Designing a minibinder against the Rab-binding domain of zebrafish MyRIP

This site on the Rab-binding domain (RabBD) of the Danio rerio Rab effector MyRIP posed a problem of mixed chemistry. Leucines, valines and aromatic rings lay among acidic and basic side chains, so a binder had to cover nonpolar surface while accommodating the charges beside it. The starting design had 68 residues, with two helices joined by a loop.

Target sequence: KLDLSGLSNNEAEHVLRVVQRDMQLRKKEEERLSEMKQELEEEGSRCLLLSKQQKFNEHCCIRCCSPFTFLLNPKRQCLDCHYNICKSCCSYSQSERGYICAACQKSRHLRTQSLEWFYNN

Starting design: MSETERERIEREIKRKALEGIISYLKKARLIAIMILAAGSDAFPDEFEQDIENLAEVIEMVERKLAEL

A model of the two together, with the target as the first chain:
């Protein structure tokens, strides 16, 4: 697909080295994202099972299963999934003025990192 | 076909090839920038080096194109 005939042998070799390194790095990132997607699917299955337990999420974080305590581990609600989560399983979003759980942060990441449409256009 | 026409055609083919290389490399560099900006610090040094390396070869090919 890439026509290097307009370059000298040394120039073409340099371009190819850089392109090959870029492709390797992108493959490594794609593998990381694929692993993250698999982790989210497994988390979603676990979350569904836990959500079916009567009142589990009223008392325990849906992500780490740690119990909420009034002073040390108060519950918070995720803006995206609306489950109750603990302090260690979420981050505060200044722009949205609310908490987003670790799983939904990964989900947002995966939605913004789909490169197939960009690379194929 | 005259010699001058042949030379013009060959130069235009070379120009399009070099423009294609530049277009590909710029797209690859933009993708790397987007990955770094969206990443959770997985490979920041590697992507930074990749972006710099792509810029270097883009500049090299642009200079070759300008010499046509």

All structures and changes in binding described here were computed, and none was measured. Each mutant was made from, and compared with, the best design so far, called the baseline.

1. Ile21 to Phe, Ile31 to Met and Leu54 to His seemingly gave a far lower predicted affinity than the baseline. In the starting binder, Ile21 had rested on target Leu4 and Leu7, Ile31 on target Arg26 and Tyr119, and Leu54 on target Val18. The mutant could not be placed reliably on the target, so there were no new contacts to explain the loss.

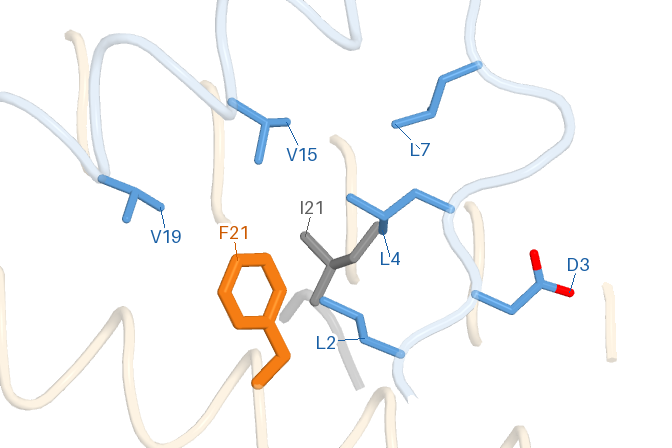
Binder Ile21 to Phe near target Leu4 and Leu7, with the old side chain gray, the new one orange and target residues blue. Here and below, any dashes link polar atoms that lie close in one sampled model; the discussion ignores those that don't recur across predictions.

2. Substitutions: Ile13 to Arg, Ile35 to Lys and Lys64 to Arg. Predicted verdict: stabilizing for binding. On the binder's first helix, position 13 went from no stable contact to a salt bridge with target Asp3 and a hydrogen bond to Ser5. Lys35 kept isoleucine's packing against target Glu29, added a salt bridge to it, and reached Leu115 and the Gln113 backbone. On the second helix, Arg64 preserved the salt bridge to target Glu11. Charge pairing may have helped, though no substitution was tested alone. This mutant became the baseline.

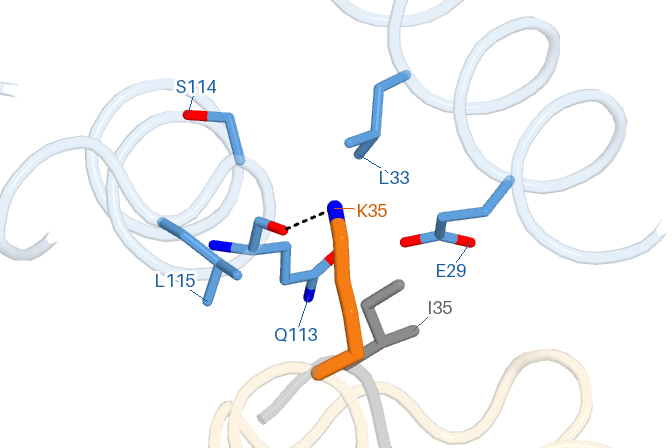
Binder Ile35 to Lys, with target Glu29, Gln113 and Leu115.

3. For the mutant with Met34 to Trp, Lys35 to Tyr and Arg64 to His, predicted affinity declined. Met34 had lain against target Leu115, Trp117 and Phe118, whereas the bulkier tryptophan kept only Leu115. Tyr35 lost the salt bridge to target Glu29 and the hydrogen bond to the Gln113 backbone, and His64 exchanged its salt bridge with target Glu11 for a hydrogen bond. Poorer fit and weaker charge pairing were both plausible causes.

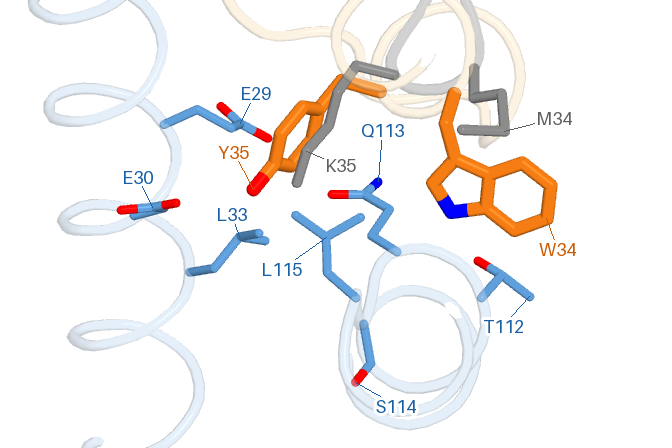
Binder Lys35 to Tyr and Met34 to Trp, with target Glu29, Gln113 and Leu115.

4. Ala28 to Lys, Phe47 to Val and Val57 to Leu vs. the baseline: far weaker predicted binding. Lys28 brought a positive charge close to target Arg26, and the short Val47 lost phenylalanine's hold on target Leu25 and Glu29. Leu57 kept the same partners as valine, so repulsion and lost packing seemed the likelier explanations.

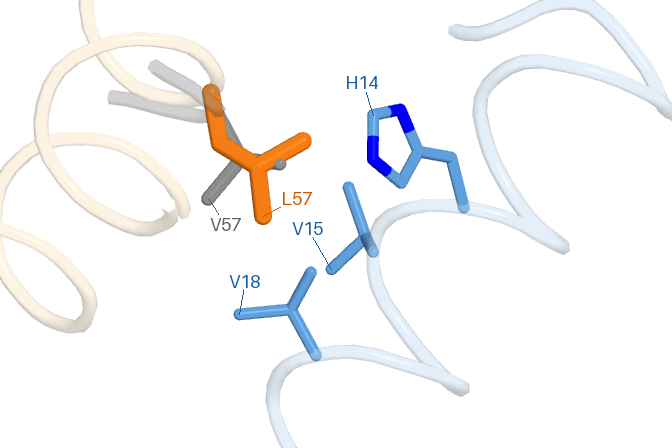
Binder Val57 to Leu, with target His14, Val15 and Val18.

5. Met60 to Ala appeared to leave predicted affinity about the same. Shortening this second-helix side chain removed its contact with target Glu11, and binder Glu56 also lost touch with target His14. Neither contact seemed to contribute much. The baseline kept methionine.

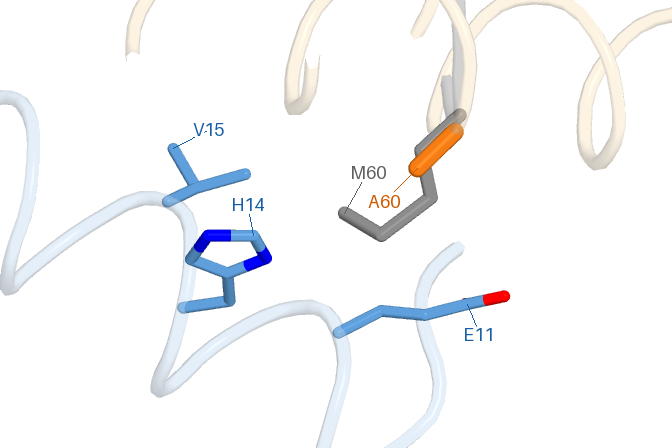
Binder Met60 to Ala, with target Glu11 and His14.

6. Substitutions: Arg13 to Ser, Phe43 to Gln and Glu46 to Gln. Predicted verdict: roughly neutral for binding. Ser13 lost the links to target Asp3 and Ser5. Both glutamines stayed against target Leu25 but let go of Lys28. New hydrogen bonds from the binder loop to target Gln113 and Glu29 may have compensated, or the lost contacts may have mattered little. The baseline stood.

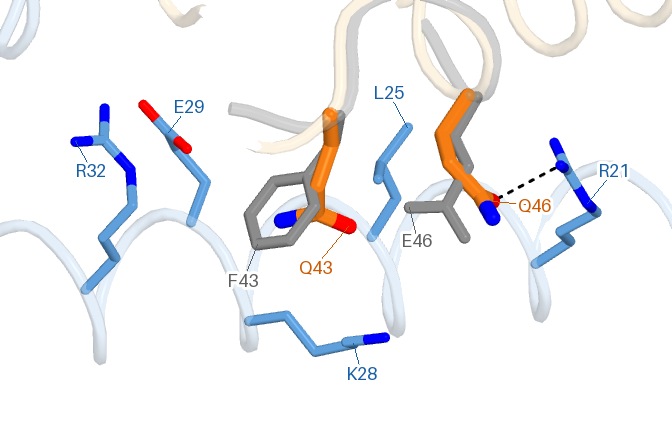
Binder Phe43 to Gln and Glu46 to Gln, with target Arg21, Leu25 and Lys28.

7. With Ile21 to Val, Met34 to Leu and Asn53 to Asp, predicted affinity improved slightly. Val21 still met target Leu4 but no longer Leu7, while Leu34 retained methionine's contacts with target Leu115, Trp117 and Phe118. Asp53 stayed on target Val18 and added a salt bridge to Arg21, a possible but unproven source of the gain. All three substitutions were carried forward.

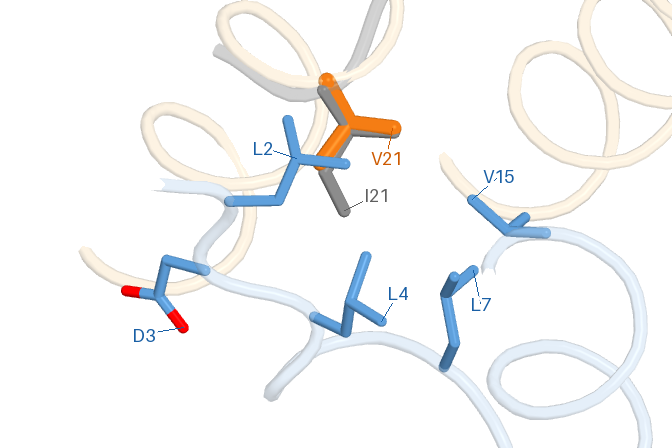
Binder Ile21 to Val, with target Leu4 and Leu7.

8. Asp50 to Ser vs. the baseline: about equivalent in predicted binding. On the second helix, Asp50 had touched target Leu25 and sat against the similarly charged Asp22. Serine hydrogen-bonded to Asp22 but gave up the packing, so relief of repulsion may have been offset by lost contact. Aspartate was retained.

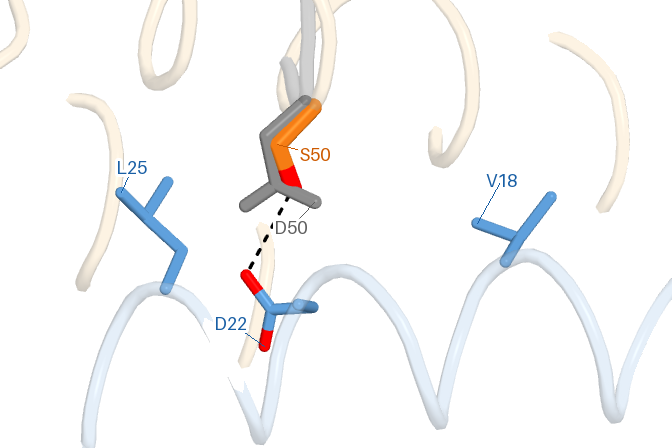
Binder Asp50 to Ser, with target Asp22 and Leu25.

9. Ile31 to Arg, Asp53 to Tyr and Met60 to His seemingly lowered predicted affinity. Arg31 kept isoleucine's partners and reached target Tyr119, but placed a positive charge beside target Arg26. Tyr53 lay against target Arg21 without a salt bridge, and His60 hydrogen-bonded to target Glu11. Repulsion from Arg26 was a reasonable suspect, as in mutant 4, although the second helix also lost packing on target His14 and Leu7.

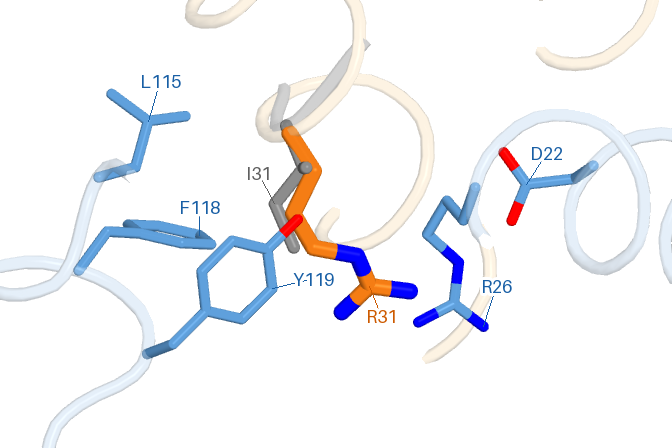
Binder Ile31 to Arg, with target Arg26, Phe118 and Tyr119.

10. Substitution: Asp53 to Leu. Predicted verdict: about neutral for binding. Leucine remained on target Val18 and replaced the salt bridge to Arg21 with packing, while binder Glu46 and Gln49 picked up hydrogen bonds to that arginine. The salt bridge therefore looked replaceable. The baseline kept aspartate.

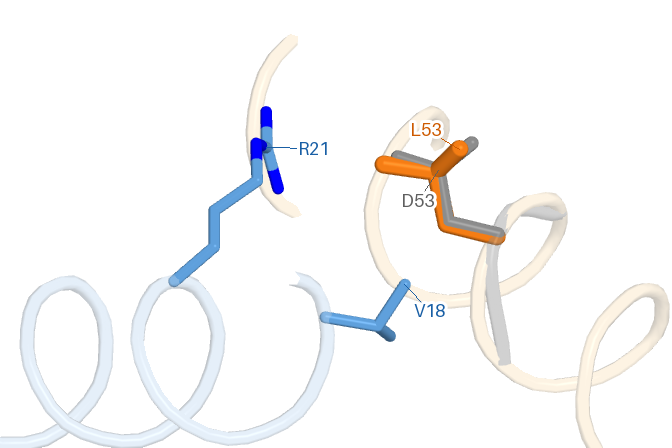
Binder Asp53 to Leu, with target Val18 and Arg21.

11. For the mutant with Ala17 to Asn, Lys35 to Thr and Val57 to Gln, predicted affinity declined. Asn17 gained hydrogen bonds to target Asp3 and Ser5. However, Thr35 lost target Leu115 and Gln113, and nearby binder Leu30 and Leu34 shed contacts with the target's Leu115, Trp117 and Phe118 patch. Gln57 set a polar amide against target Val15 and Val18. Poorer nonpolar contact in either region could have outweighed the new bonds.

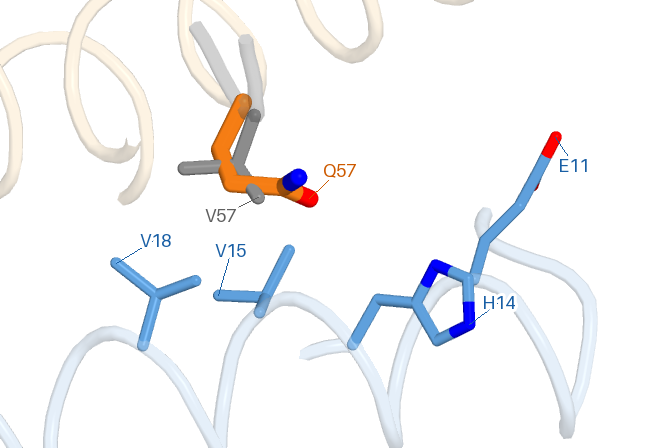
Binder Val57 to Gln, with target His14, Val15 and Val18.

12. Phe43 to Asn, Asp53 to Gln and Val57 to Leu vs. the baseline: roughly equivalent in predicted binding. In the loop, Asn43 still touched target Leu25 and Lys28 and hydrogen-bonded to the latter. Gln53 held target Arg21 by a hydrogen bond instead of a salt bridge, and Leu57 covered target His14, Val15 and Val18 as valine had. These exchanges seemed tolerable because the partners were preserved, but none was adopted.

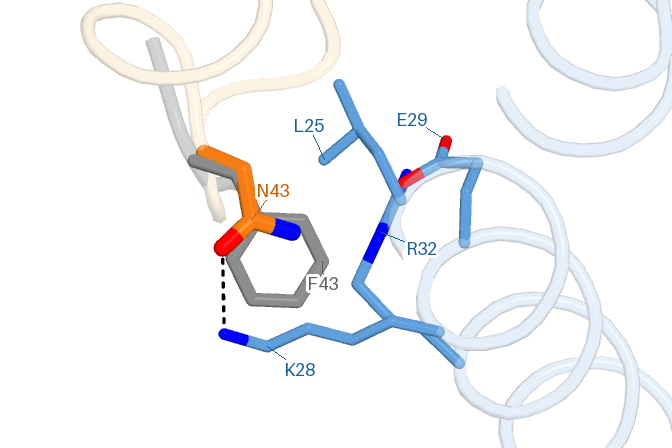
Binder Phe43 to Asn, with target Leu25 and Lys28.

13. Lys27 to Arg appeared to raise predicted affinity slightly. On the first helix, lysine had only grazed target Arg26, whereas arginine settled against target Phe118. Its flat guanidinium group can pack well on an aromatic ring, which may explain the small gain. This mutant became the baseline.

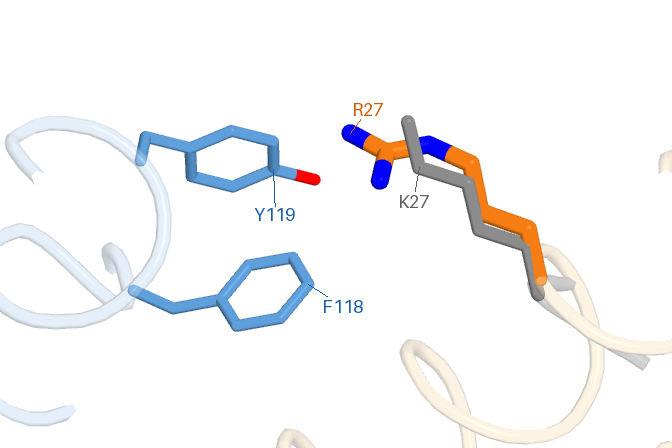
Binder Lys27 to Arg, with target Phe118 and Tyr119.

14. Substitutions: Ala17 to Leu, Gly20 to Glu and Arg27 to Lys. Predicted verdict: about neutral for binding. Leu17 touched target Asp3 as alanine had, Glu20 just brushed target Leu2, and Lys27 lost target Phe118. Binder Arg13 also released target Asp3 and Ser5. Added packing elsewhere, on target Leu2 and His14, may have balanced these losses. The baseline was unchanged.

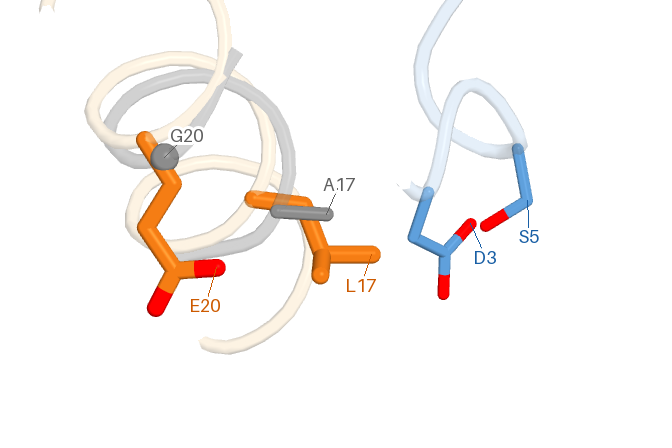
Binder Ala17 to Leu and Gly20 to Glu, with target Asp3 and Ser5.

15. With Val21 to Thr, Arg27 to Lys and Arg64 to Lys, predicted affinity held roughly steady. Thr21 shifted from target Leu4 to Leu2, and hydrogen-bonded to the Asp3 backbone. Lys27 lost target Phe118, while Lys64 maintained the salt bridge to target Glu11, suggesting that either basic residue could serve at position 64. Nothing was carried forward.

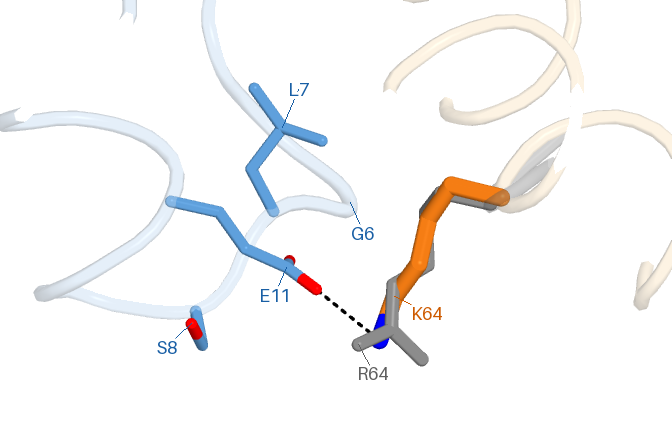
Binder Arg64 to Lys, with target Leu7 and Glu11.

16. Val21 to Thr, Arg27 to Lys and Met60 to Glu vs. the baseline: weaker predicted binding. Thr21 and Lys27 behaved much as in mutant 15, which cast suspicion on Glu60. It left target Glu11 and hydrogen-bonded to His14. Since alanine had been tolerated here, an acid near Glu11 seemed a likelier problem than the loss of methionine, though the contacts showed no direct repulsion.

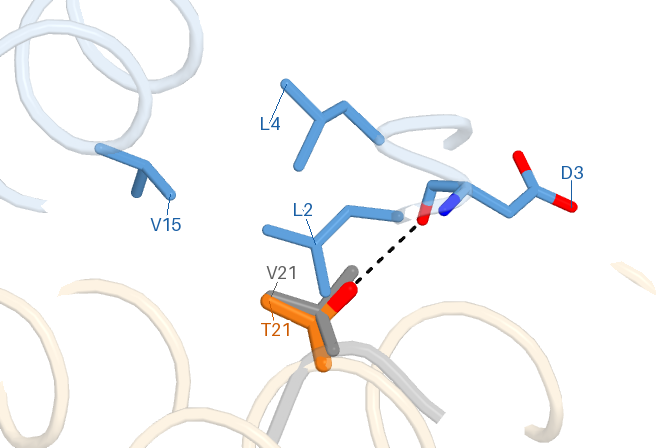
Binder Val21 to Thr, with target Leu2, Asp3 and Leu4.

17. Arg13 to Glu, Ala17 to Ile and Lys35 to Ile seemingly left predicted affinity about the same. Glu13 lost target Asp3 and Ser5, while Ile17 stayed on Asp3. Ile35 lay against target Arg26 and Glu29 but gave up Leu115 and Gln113. The contacts did not explain why undoing so much of mutant 2 cost so little. The baseline was kept.

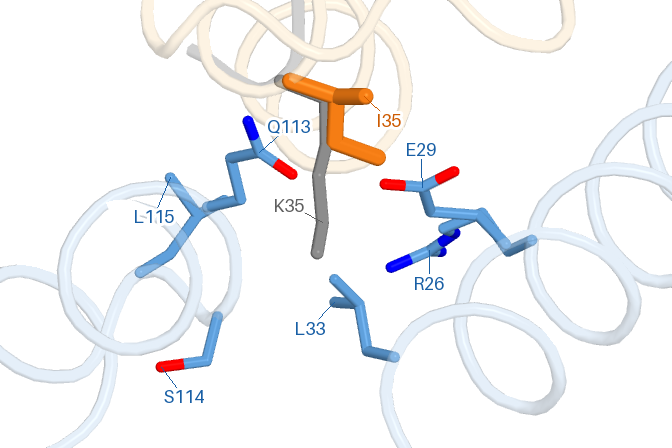
Binder Lys35 to Ile, with target Arg26, Glu29 and Leu115.

The best design was mutant 13, which had a confidently modelled interface and was predicted to bind far better than the start. It carried Ile13 to Arg, Ile21 to Val, Lys27 to Arg, Met34 to Leu, Ile35 to Lys, Asn53 to Asp and Lys64 to Arg.

Final design: MSETERERIERERKRKALEGVISYLKRARLIAILKLAAGSDAFPDEFEQDIEDLAEVIEMVERRLAEL

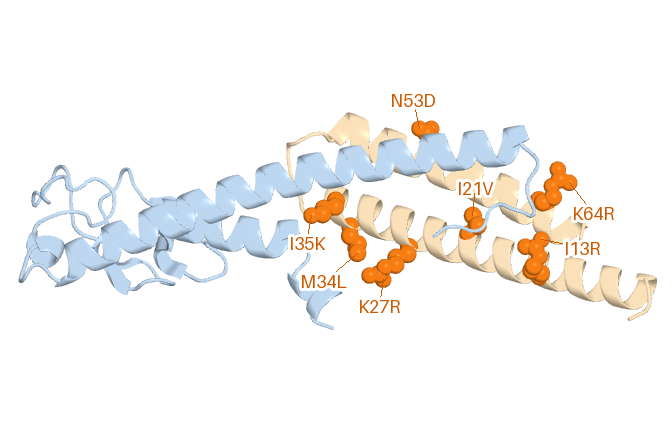
The whole final complex, with the target pale blue, the binder pale orange and side chains that differ from the start as orange spheres.

Overall, the predictions favored nonpolar contact along both binder helices. Aliphatic residues at 30, 31 and 34 covered the patch around target Phe118, where arginine at 27 gave the only gain traced to a single substitution. Binder Leu18, Val21 and Tyr24 covered the target's N-terminal leucines. On the second helix, the large ring of Phe47 met target Leu25, while Leu54 and either valine or leucine at 57 met target Val18.

Around this core, the favored design placed basic residues at 13, 35 and 64 near target Asp3, Glu29 and Glu11, although individual salt bridges were often dispensable. Binder positions 43, 50 and 53 accepted quite different side chains. The predictions argued against positive charge at 28 or 31 beside target Arg26, a small residue at 47, tryptophan at 34, polar residues at 54 or 57, and an acid at 60. Each of these warnings was inferred from mutants with several substitutions.